Engineer: The binder covers a patch of loops and an acidic helix on the SUKH-4 immunity protein from Streptomyces.

The target sequence is MNGLKFELTYDELVSWFGTENVERSVRADAEALGFSGPTLDFLCSVGIPSTPKAEVGAPSKEASLRAFDEMADEQWTVPEESRNWIVLGNLTATTIALDTVTGTVYGFYEGAENPVPLHADVSSLAYMIYAVKRALPEVAVQSSFDGREAVIQRVQQDIERHDPLPFGEDSEWVASFEEIAMGMWT

The starting minibinder, 65 residues long, is MELNPKLRFAIARHRFFFPDAEVLSEEGNAVVLRFRMDGRVKVVHVRVEDGKVYKRYGDADGRLR

A model of the two together, with the target as the first chain:
């Protein structure tokens, strides 16, 4: 996996999400949106988990692969660079978009002054969604905050070693990990 | 006065999981939410100081702490 932070396969994603909840891009369509290089290869060969909108921890299918300009013009003042961003969906209350030029994944929520860099690349996003999904059964059998926190701390440590962006201030994942420790996701 | 966007975000997150979540109080840099989780009433105090969000969860059995 050249130039991406994490290795992950379509089959690994499908084993946890099912084929209907892992979306791989059609190469021509992704190229038309401006994707190239390792990002394009990942989108086409591995994909990203997506779920019905009631399930957490993965972007919703309904918003996937839309130009950010089409969505942002109604609700946000956006930087000029966002013209090259493609919406991947929503994580709870955060819209996520992928910068086709740099490969950075950004998060936005209503009223925020600036987009938040959320993942270094698409492999980091997909790996986080996958790792959290795999952790939830173990979280569910814990009876205490400390037990649940210990489980998700292992996920954080695994990812943070390679990509610290998901654990920065204002990150969707910081809020999500706190919620998981509180038992809100189970 | 407009509520801090980070507080609106916290409200939206709790309502995603608990559609009946109720805002008990709203002041510029703080909110208190009440919601039901696992059959029990819970409360979260959320405040923003120097751009950082702080949350404190508690039980609300009809008495706020």
């Amino acid at each position: 996996m050249n130039g991406l932070k994490f290795e992950l396969t379509y089959d690994e994603l499908v084993s946890w999400f099912g084929t209907e909840n892992v979306e791989r891009s059609v190469r021509a369509d992704a190229e038309a949106l401006g994707f190239s290089g390792p990002t394009l290869d990942f989108l086409c060969s591995v994909g990203i988990p997506s779920t019905p909108k009631a399930e957490v921890g993965a972007p919703s299918k309904e918003a996937s692969l839309r130009a950010f300009d089409e969505m942002a013009d109604e609700q946000w003042t956006v930087p000029e660079e966002s013209r090259n961003w493609i919406v991947l969906g929503n994580l709870t209350a955060t819209t996520i978009a992928l910068d086709t030029v740099t490969g950075t994944v950004y998060g936005f929520y209503e009223g925020a002054e600036n987009p938040v860099p959320l993942h270094a690349d698409v492999s980091s996003l997909a790996y986080m969604i996958y790792a959290v999904k795999r952790a939830l059964p173990e979280v569910a059998v814990q009876s205490s905050f400390d037990g649940r926190e210990a489980v998700i701390q292992r996920v954080q440590q695994d990812i943070e070693r390679h990509d610290p962006l998901p654990f920065g201030e204002d990150s969707e994942w910081v809020a999500s990990f706190e919620e998981i420790a509180m038992g809100m996701w189970t | 006065m407009e509520l801090n966007p980070k507080l609106r975000f916290a409200i939206a997150r709790h309502r995603f999981f608990f559609p009946d979540a109720e805002v008990l109080s709203e002041e510029g840099n703080a909110v208190v939410l009440r919601f039901r989780m696992d059959g029990r009433v819970k409360v979260v105090h959320v405040r923003v100081e120097d751009g950082k969000v702080y949350k404190r969860y508690g039980d609300a059995d009809g008495r706020l702490r």

How do they meet?

Analyst: All the structures and binding outcomes here are computed, and none is measured. The binder's first helix lies across the patch, with R13 forming salt bridges to target E172 and E179, while F16 and F17 rest on target V56. The binder's strands reach toward the target's C-terminal end.

Engineer: What comes of the first step, A12M/F16S/F17Y?

Analyst: It is predicted to diminish binding. All three sit in the binder's first helix, where A12 grazes target A93, F16 covers V56 and T92, and F17 touches V56, E179, M184 and W185. The variant has no reliable docking arrangement. Lost nonpolar contact is a plausible cause, but the substitutions cannot be separated.

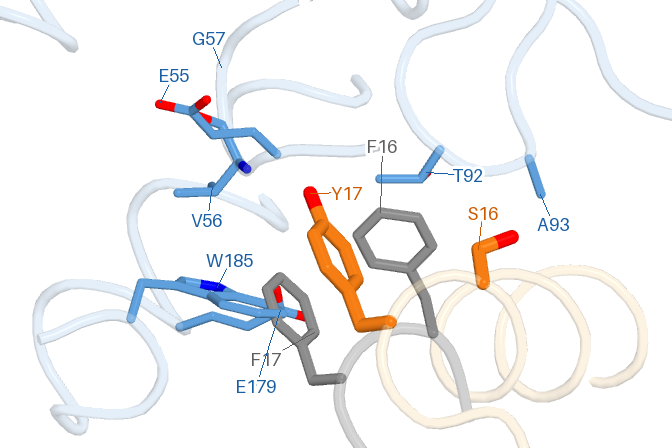
F17Y and F16S near target V56, T92, E179 and W185, with old side chains gray, new ones orange and target residues blue. Each close-up shows one of several predicted models, with close polar atoms joined by dashes; the text counts only contacts that most of the models share.

Engineer: And K6E/K55D/Y57L?

Analyst: The calculation strongly disfavors it. In the parent sequence, helix residue K6 pairs with target D170, and on the fourth strand K55 pairs with E178 while Y57 leans on M182. No dependable complex emerges, perhaps because acids now face acids.

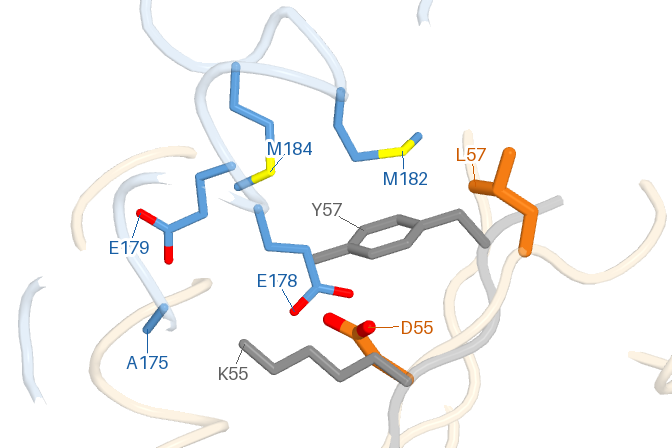
K55D and Y57L laid onto the earlier design's pose, near target E178, E179 and M182.

Engineer: What about K55M alone?

Analyst: Binding is predicted to diminish sharply, and the binder finds no clear placement. Methionine keeps much of lysine's length but has no charge, which suggests that the salt bridge to target E178 matters.

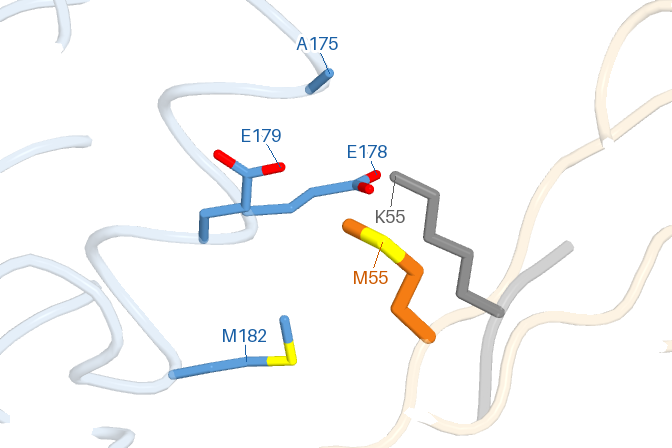
K55M beside target A175, E178, E179 and M182.

Engineer: How does F18N/K52R fare?

Analyst: It is disfavored. F18, in the loop after the helix, lies against target M184, and K52, on the fourth strand, against E169. The variant's position is too uncertain to read contacts from. Arginine preserves the charge, whereas asparagine gives up a nonpolar ring, a possible cost.

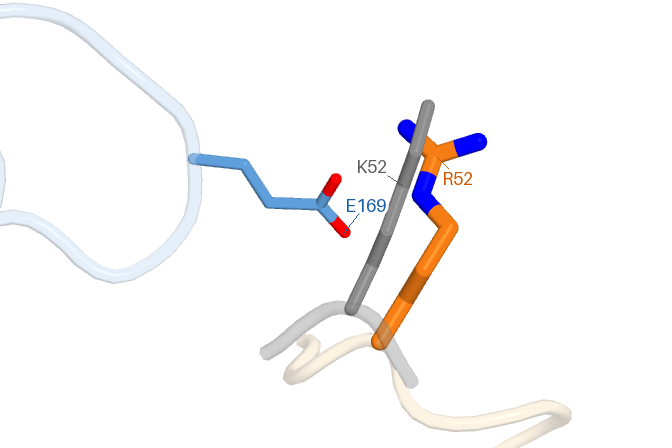
K52R beside target E169.

Engineer: What happens with F9V?

Analyst: A large drop in binding is predicted, with no trustworthy complex. Helix residue F9 nestles against target A93 and Y109. Valine probably cannot reach as far, and its branching also suits a helix poorly.

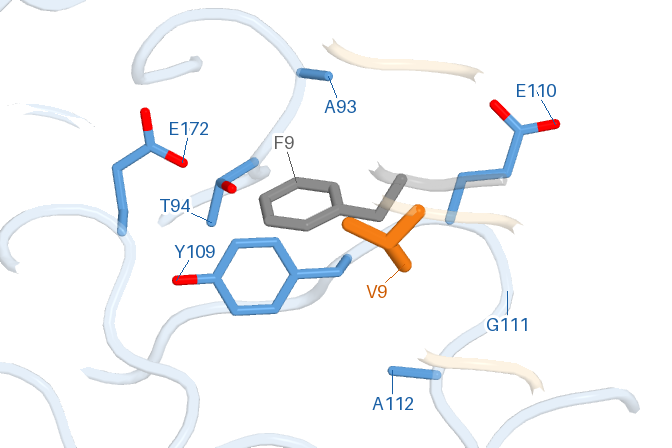
F9V near target A93, T94 and Y109.

Engineer: And F9H/H14F/N29D?

Analyst: This is predicted to boost binding, and it becomes the parent sequence. H9 keeps a ring against target A93 and Y109 and adds a hydrogen bond to T94. Farther along the helix, F14 settles onto M184, which histidine only brushed. Loop position 29 makes no lasting target contact in either form. Both helix substitutions look useful, but neither is isolated.

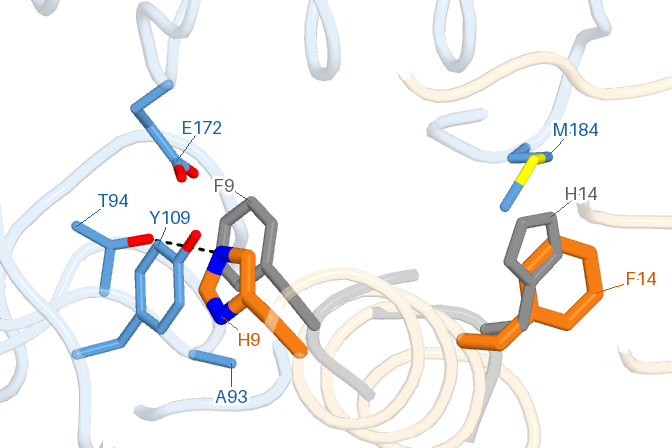
F9H and H14F with target A93, T94, Y109 and M184.

Engineer: Where does K6M/A12G/K52R lead?

Analyst: The calculation disfavors it. M6 gives up the salt bridge to target D170 and just skims Y109. G12 still grazes A93, though glycine tends to loosen helices. R52 gains a salt bridge to E169 and H9 a hydrogen bond to E172, apparently without making up the loss.

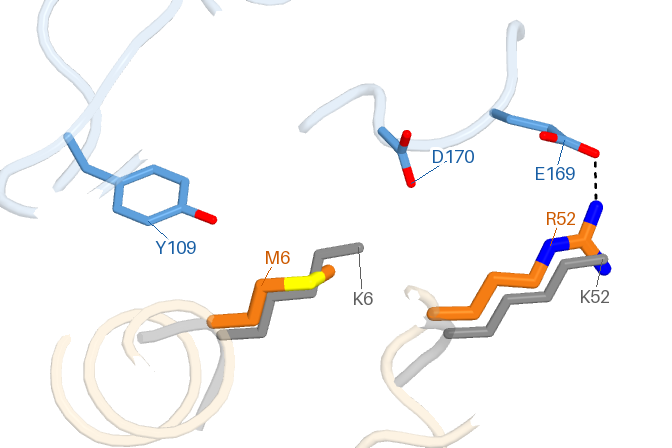
K6M and K52R with target Y109, E169 and D170.

Engineer: What does V43T do?

Analyst: Predicted binding is essentially unchanged, so the parent sequence stays. Neither side chain at this third-strand position engages the target consistently, and threonine has much the same shape as valine.

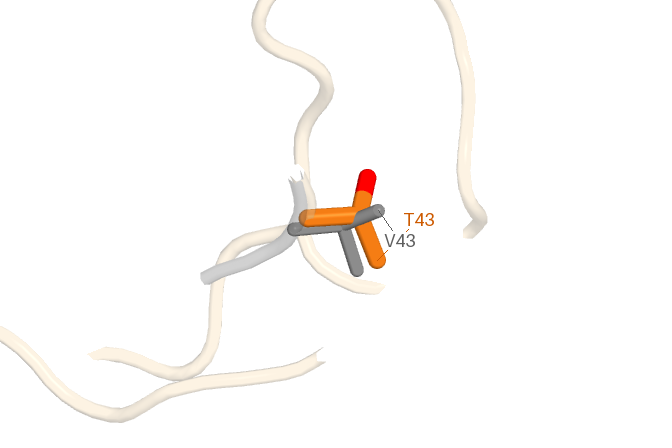
V43T, with no target residue close enough to be drawn.

Engineer: And M37L?

Analyst: The calculation shows no real preference, and it is not kept. On the second strand, M37 touches target G183 and M184, while leucine touches only M184. Either nonpolar side chain seems adequate here.

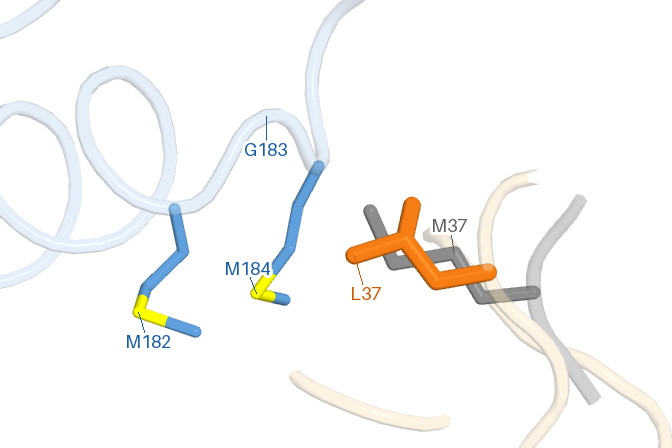
M37L beside target M182, G183 and M184.

Engineer: How about F17L?

Analyst: It is favored and joins the parent sequence. Leucine retains the helix's contacts with target V56, E179 and M184 but lets go of T92 and W185, while binder Y57 gains contact with M184. The smaller side chain may let its neighbors fit more closely, although the contacts alone do not establish that.

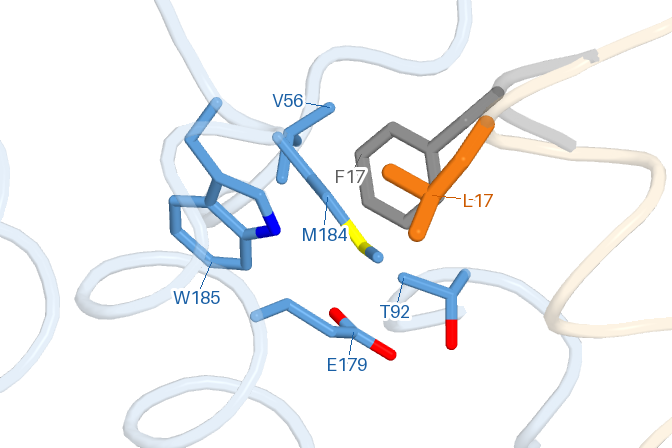
F17L among target V56, T92, E179, M184 and W185.

Engineer: What is the outcome for A10T/M37L?

Analyst: The pair is predicted to boost binding and is carried forward. Helix position 10 has no persistent target contact before or after. L37 again keeps target M184 and releases G183, and binder R13 loses a hydrogen bond to T92. These contacts do not explain the gain. M37L was neutral earlier, but on a different parent sequence, so A10T cannot take sole credit.

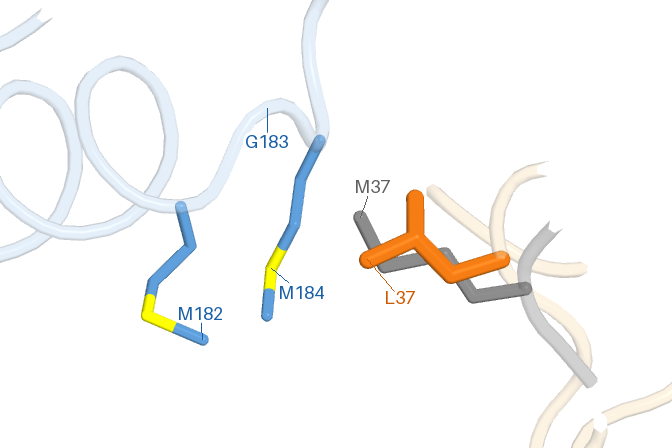
M37L next to target M182, G183 and M184.

Engineer: And K52R by itself?

Analyst: It leaves predicted binding about level and is not adopted. Arginine turns a glancing contact with target E169 into a salt bridge. An exposed ion pair competes with water, which may be why it adds so little.

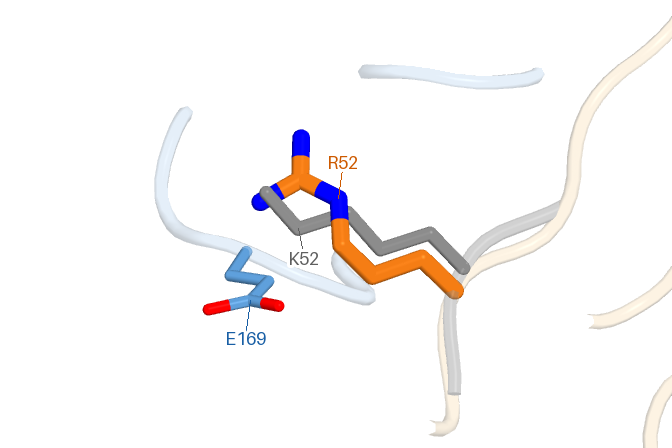
K52R near target E169.

Engineer: What about R40E/K52R?

Analyst: The pair is neither favored nor disfavored, so the parent sequence holds. Position 40, on the third strand, has no regular contact with the target under either charge. This time R52 merely brushes target E169, so its salt bridge appears unreliable.

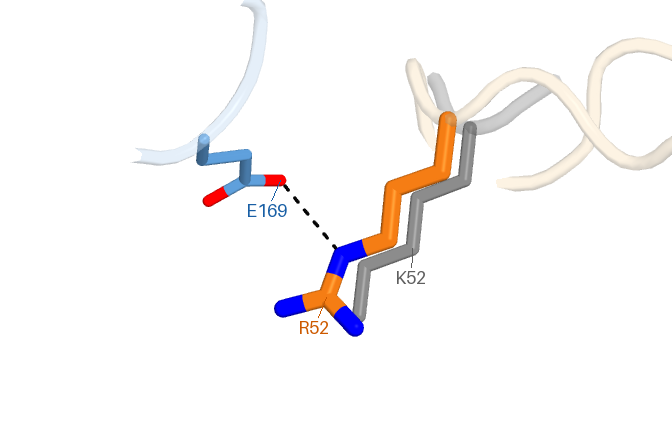
K52R alongside target E169.

Engineer: How does F16Y/F35E turn out?

Analyst: It is predicted to diminish binding greatly. F16 spans target A54, E55, V56 and T92, but tyrosine keeps only A54 and T92. On the second strand, F35 rests on M184, which glutamate hardly reaches. R13 regains its hydrogen bond to T92. Both substitutions put polar groups where nonpolar rings fitted, and either could be responsible.

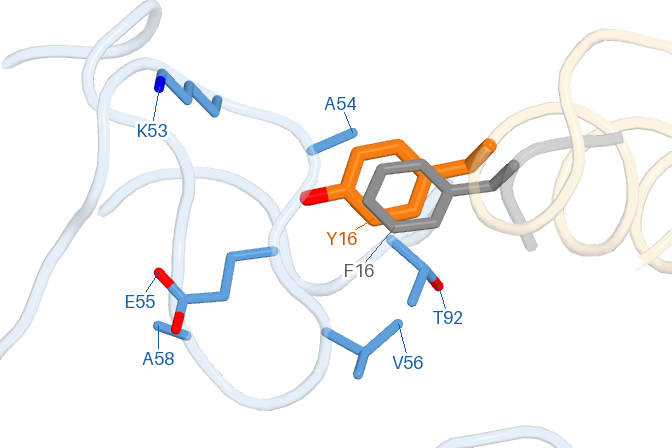
F16Y near target A54, E55, V56 and T92.

Engineer: And K6G/L37G?

Analyst: The calculation is heavily against it. The salt bridge from position 6 to target D170 disappears, leaving a faint touch on Y109, and position 37 leaves M184. R13 loses its packing against T92 and A175, though it hydrogen-bonds to T92, and L17 picks up V56 and W185. The glycines remove interacting side chains and may also loosen the fold.

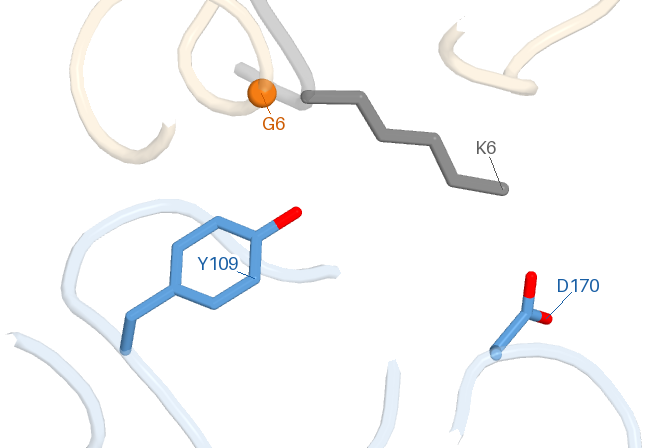
K6G near target Y109 and D170.

Engineer: What does A12N bring?

Analyst: There is little change in predicted binding, and it is not retained. Asparagine grazes target A93 much as alanine does, while binder H9 adds packing against T94. Position 12 seems peripheral enough to tolerate a small polar group.

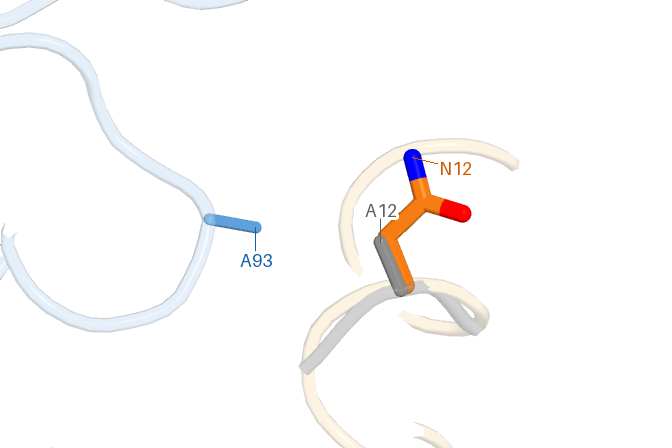
A12N beside target A93.

Engineer: And H9R/T10A/L37M?

Analyst: Predicted binding diminishes steeply. R9 keeps target Y109 but abandons A93 and the T94 hydrogen bond, bonding to the D170 backbone instead. A10 stays clear of the target and M37 still meets M184. Binder F16 and L17 gain W185, while F16 loses E55. Arginine may fit this site poorly, but the step also undoes the favored A10T/M37L pair, so the blame cannot be assigned.

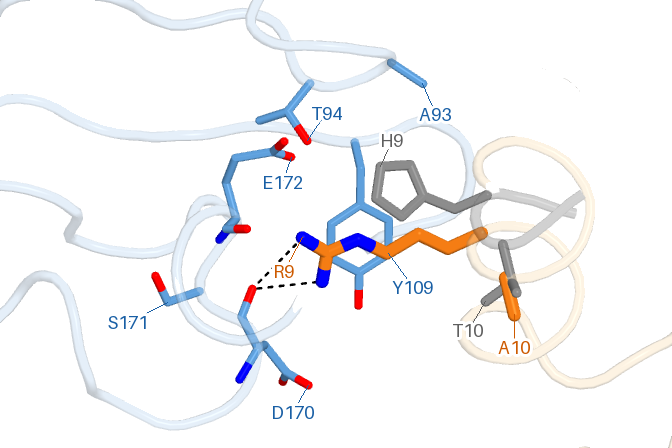
H9R and T10A near target A93, T94, Y109 and D170.

Engineer: What about A12N/F16Y/L37I?

Analyst: It is disfavored by the calculation. N12 still skims target A93, and I37 holds M184. Y16 keeps V56 and T92 but trades A54 and E55 for K53, hydrogen-bonding to its backbone. Binder F35 loses M184, despite new contacts from H9 to T94, R13 to T92 and L17 to W185. Since A12N alone is neutral, the tyrosine or the differently branched isoleucine is the likelier cause.

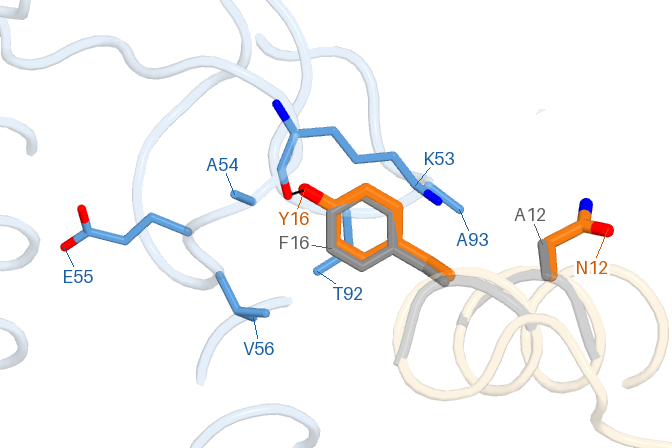
F16Y and A12N near target K53, A54, V56, T92 and A93.

Engineer: Which design is best overall?

Analyst: The one carrying F9H/A10T/H14F/F17L/N29D/M37L. It is predicted to bind far better than the start, with a confidently modelled interface.

Its sequence is MELNPKLRHTIARFRFLFPDAEVLSEEGDAVVLRFRLDGRVKVVHVRVEDGKVYKRYGDADGRLR

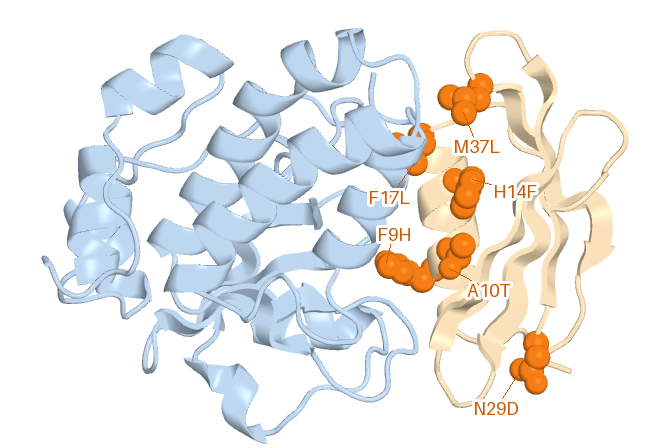
The whole final complex, with the target pale blue, the binder pale orange and side chains that differ from the start as orange spheres.

Engineer: So what does this target want from a binder?

Analyst: The predictions favor positive charges facing its acids: binder K55 at target E178, K6 at D170, and R13 at E172 and E179. K55 has the most direct evidence, since K6 changes only in combinations and R13 is never substituted. An added salt bridge to E169 brings no clear benefit.

They also favor nonpolar side chains around target M184, supplied by binder F14, L17, F18, F35, L37 and Y57, with leucine preferred to phenylalanine at 17. Position 16 does best as phenylalanine over target A54 to V56 and T92. Position 9 suits a ring against target A93 and Y109, and histidine there also offers T94 a hydrogen bond.

The predictions argue against neutralizing or reversing the lysines at 6 and 55, and against valine at 9. Combinations that put arginine at 9, serine or tyrosine at 16, or polar residues or glycine around target M184 are disfavored too, although those substitutions are never seen alone.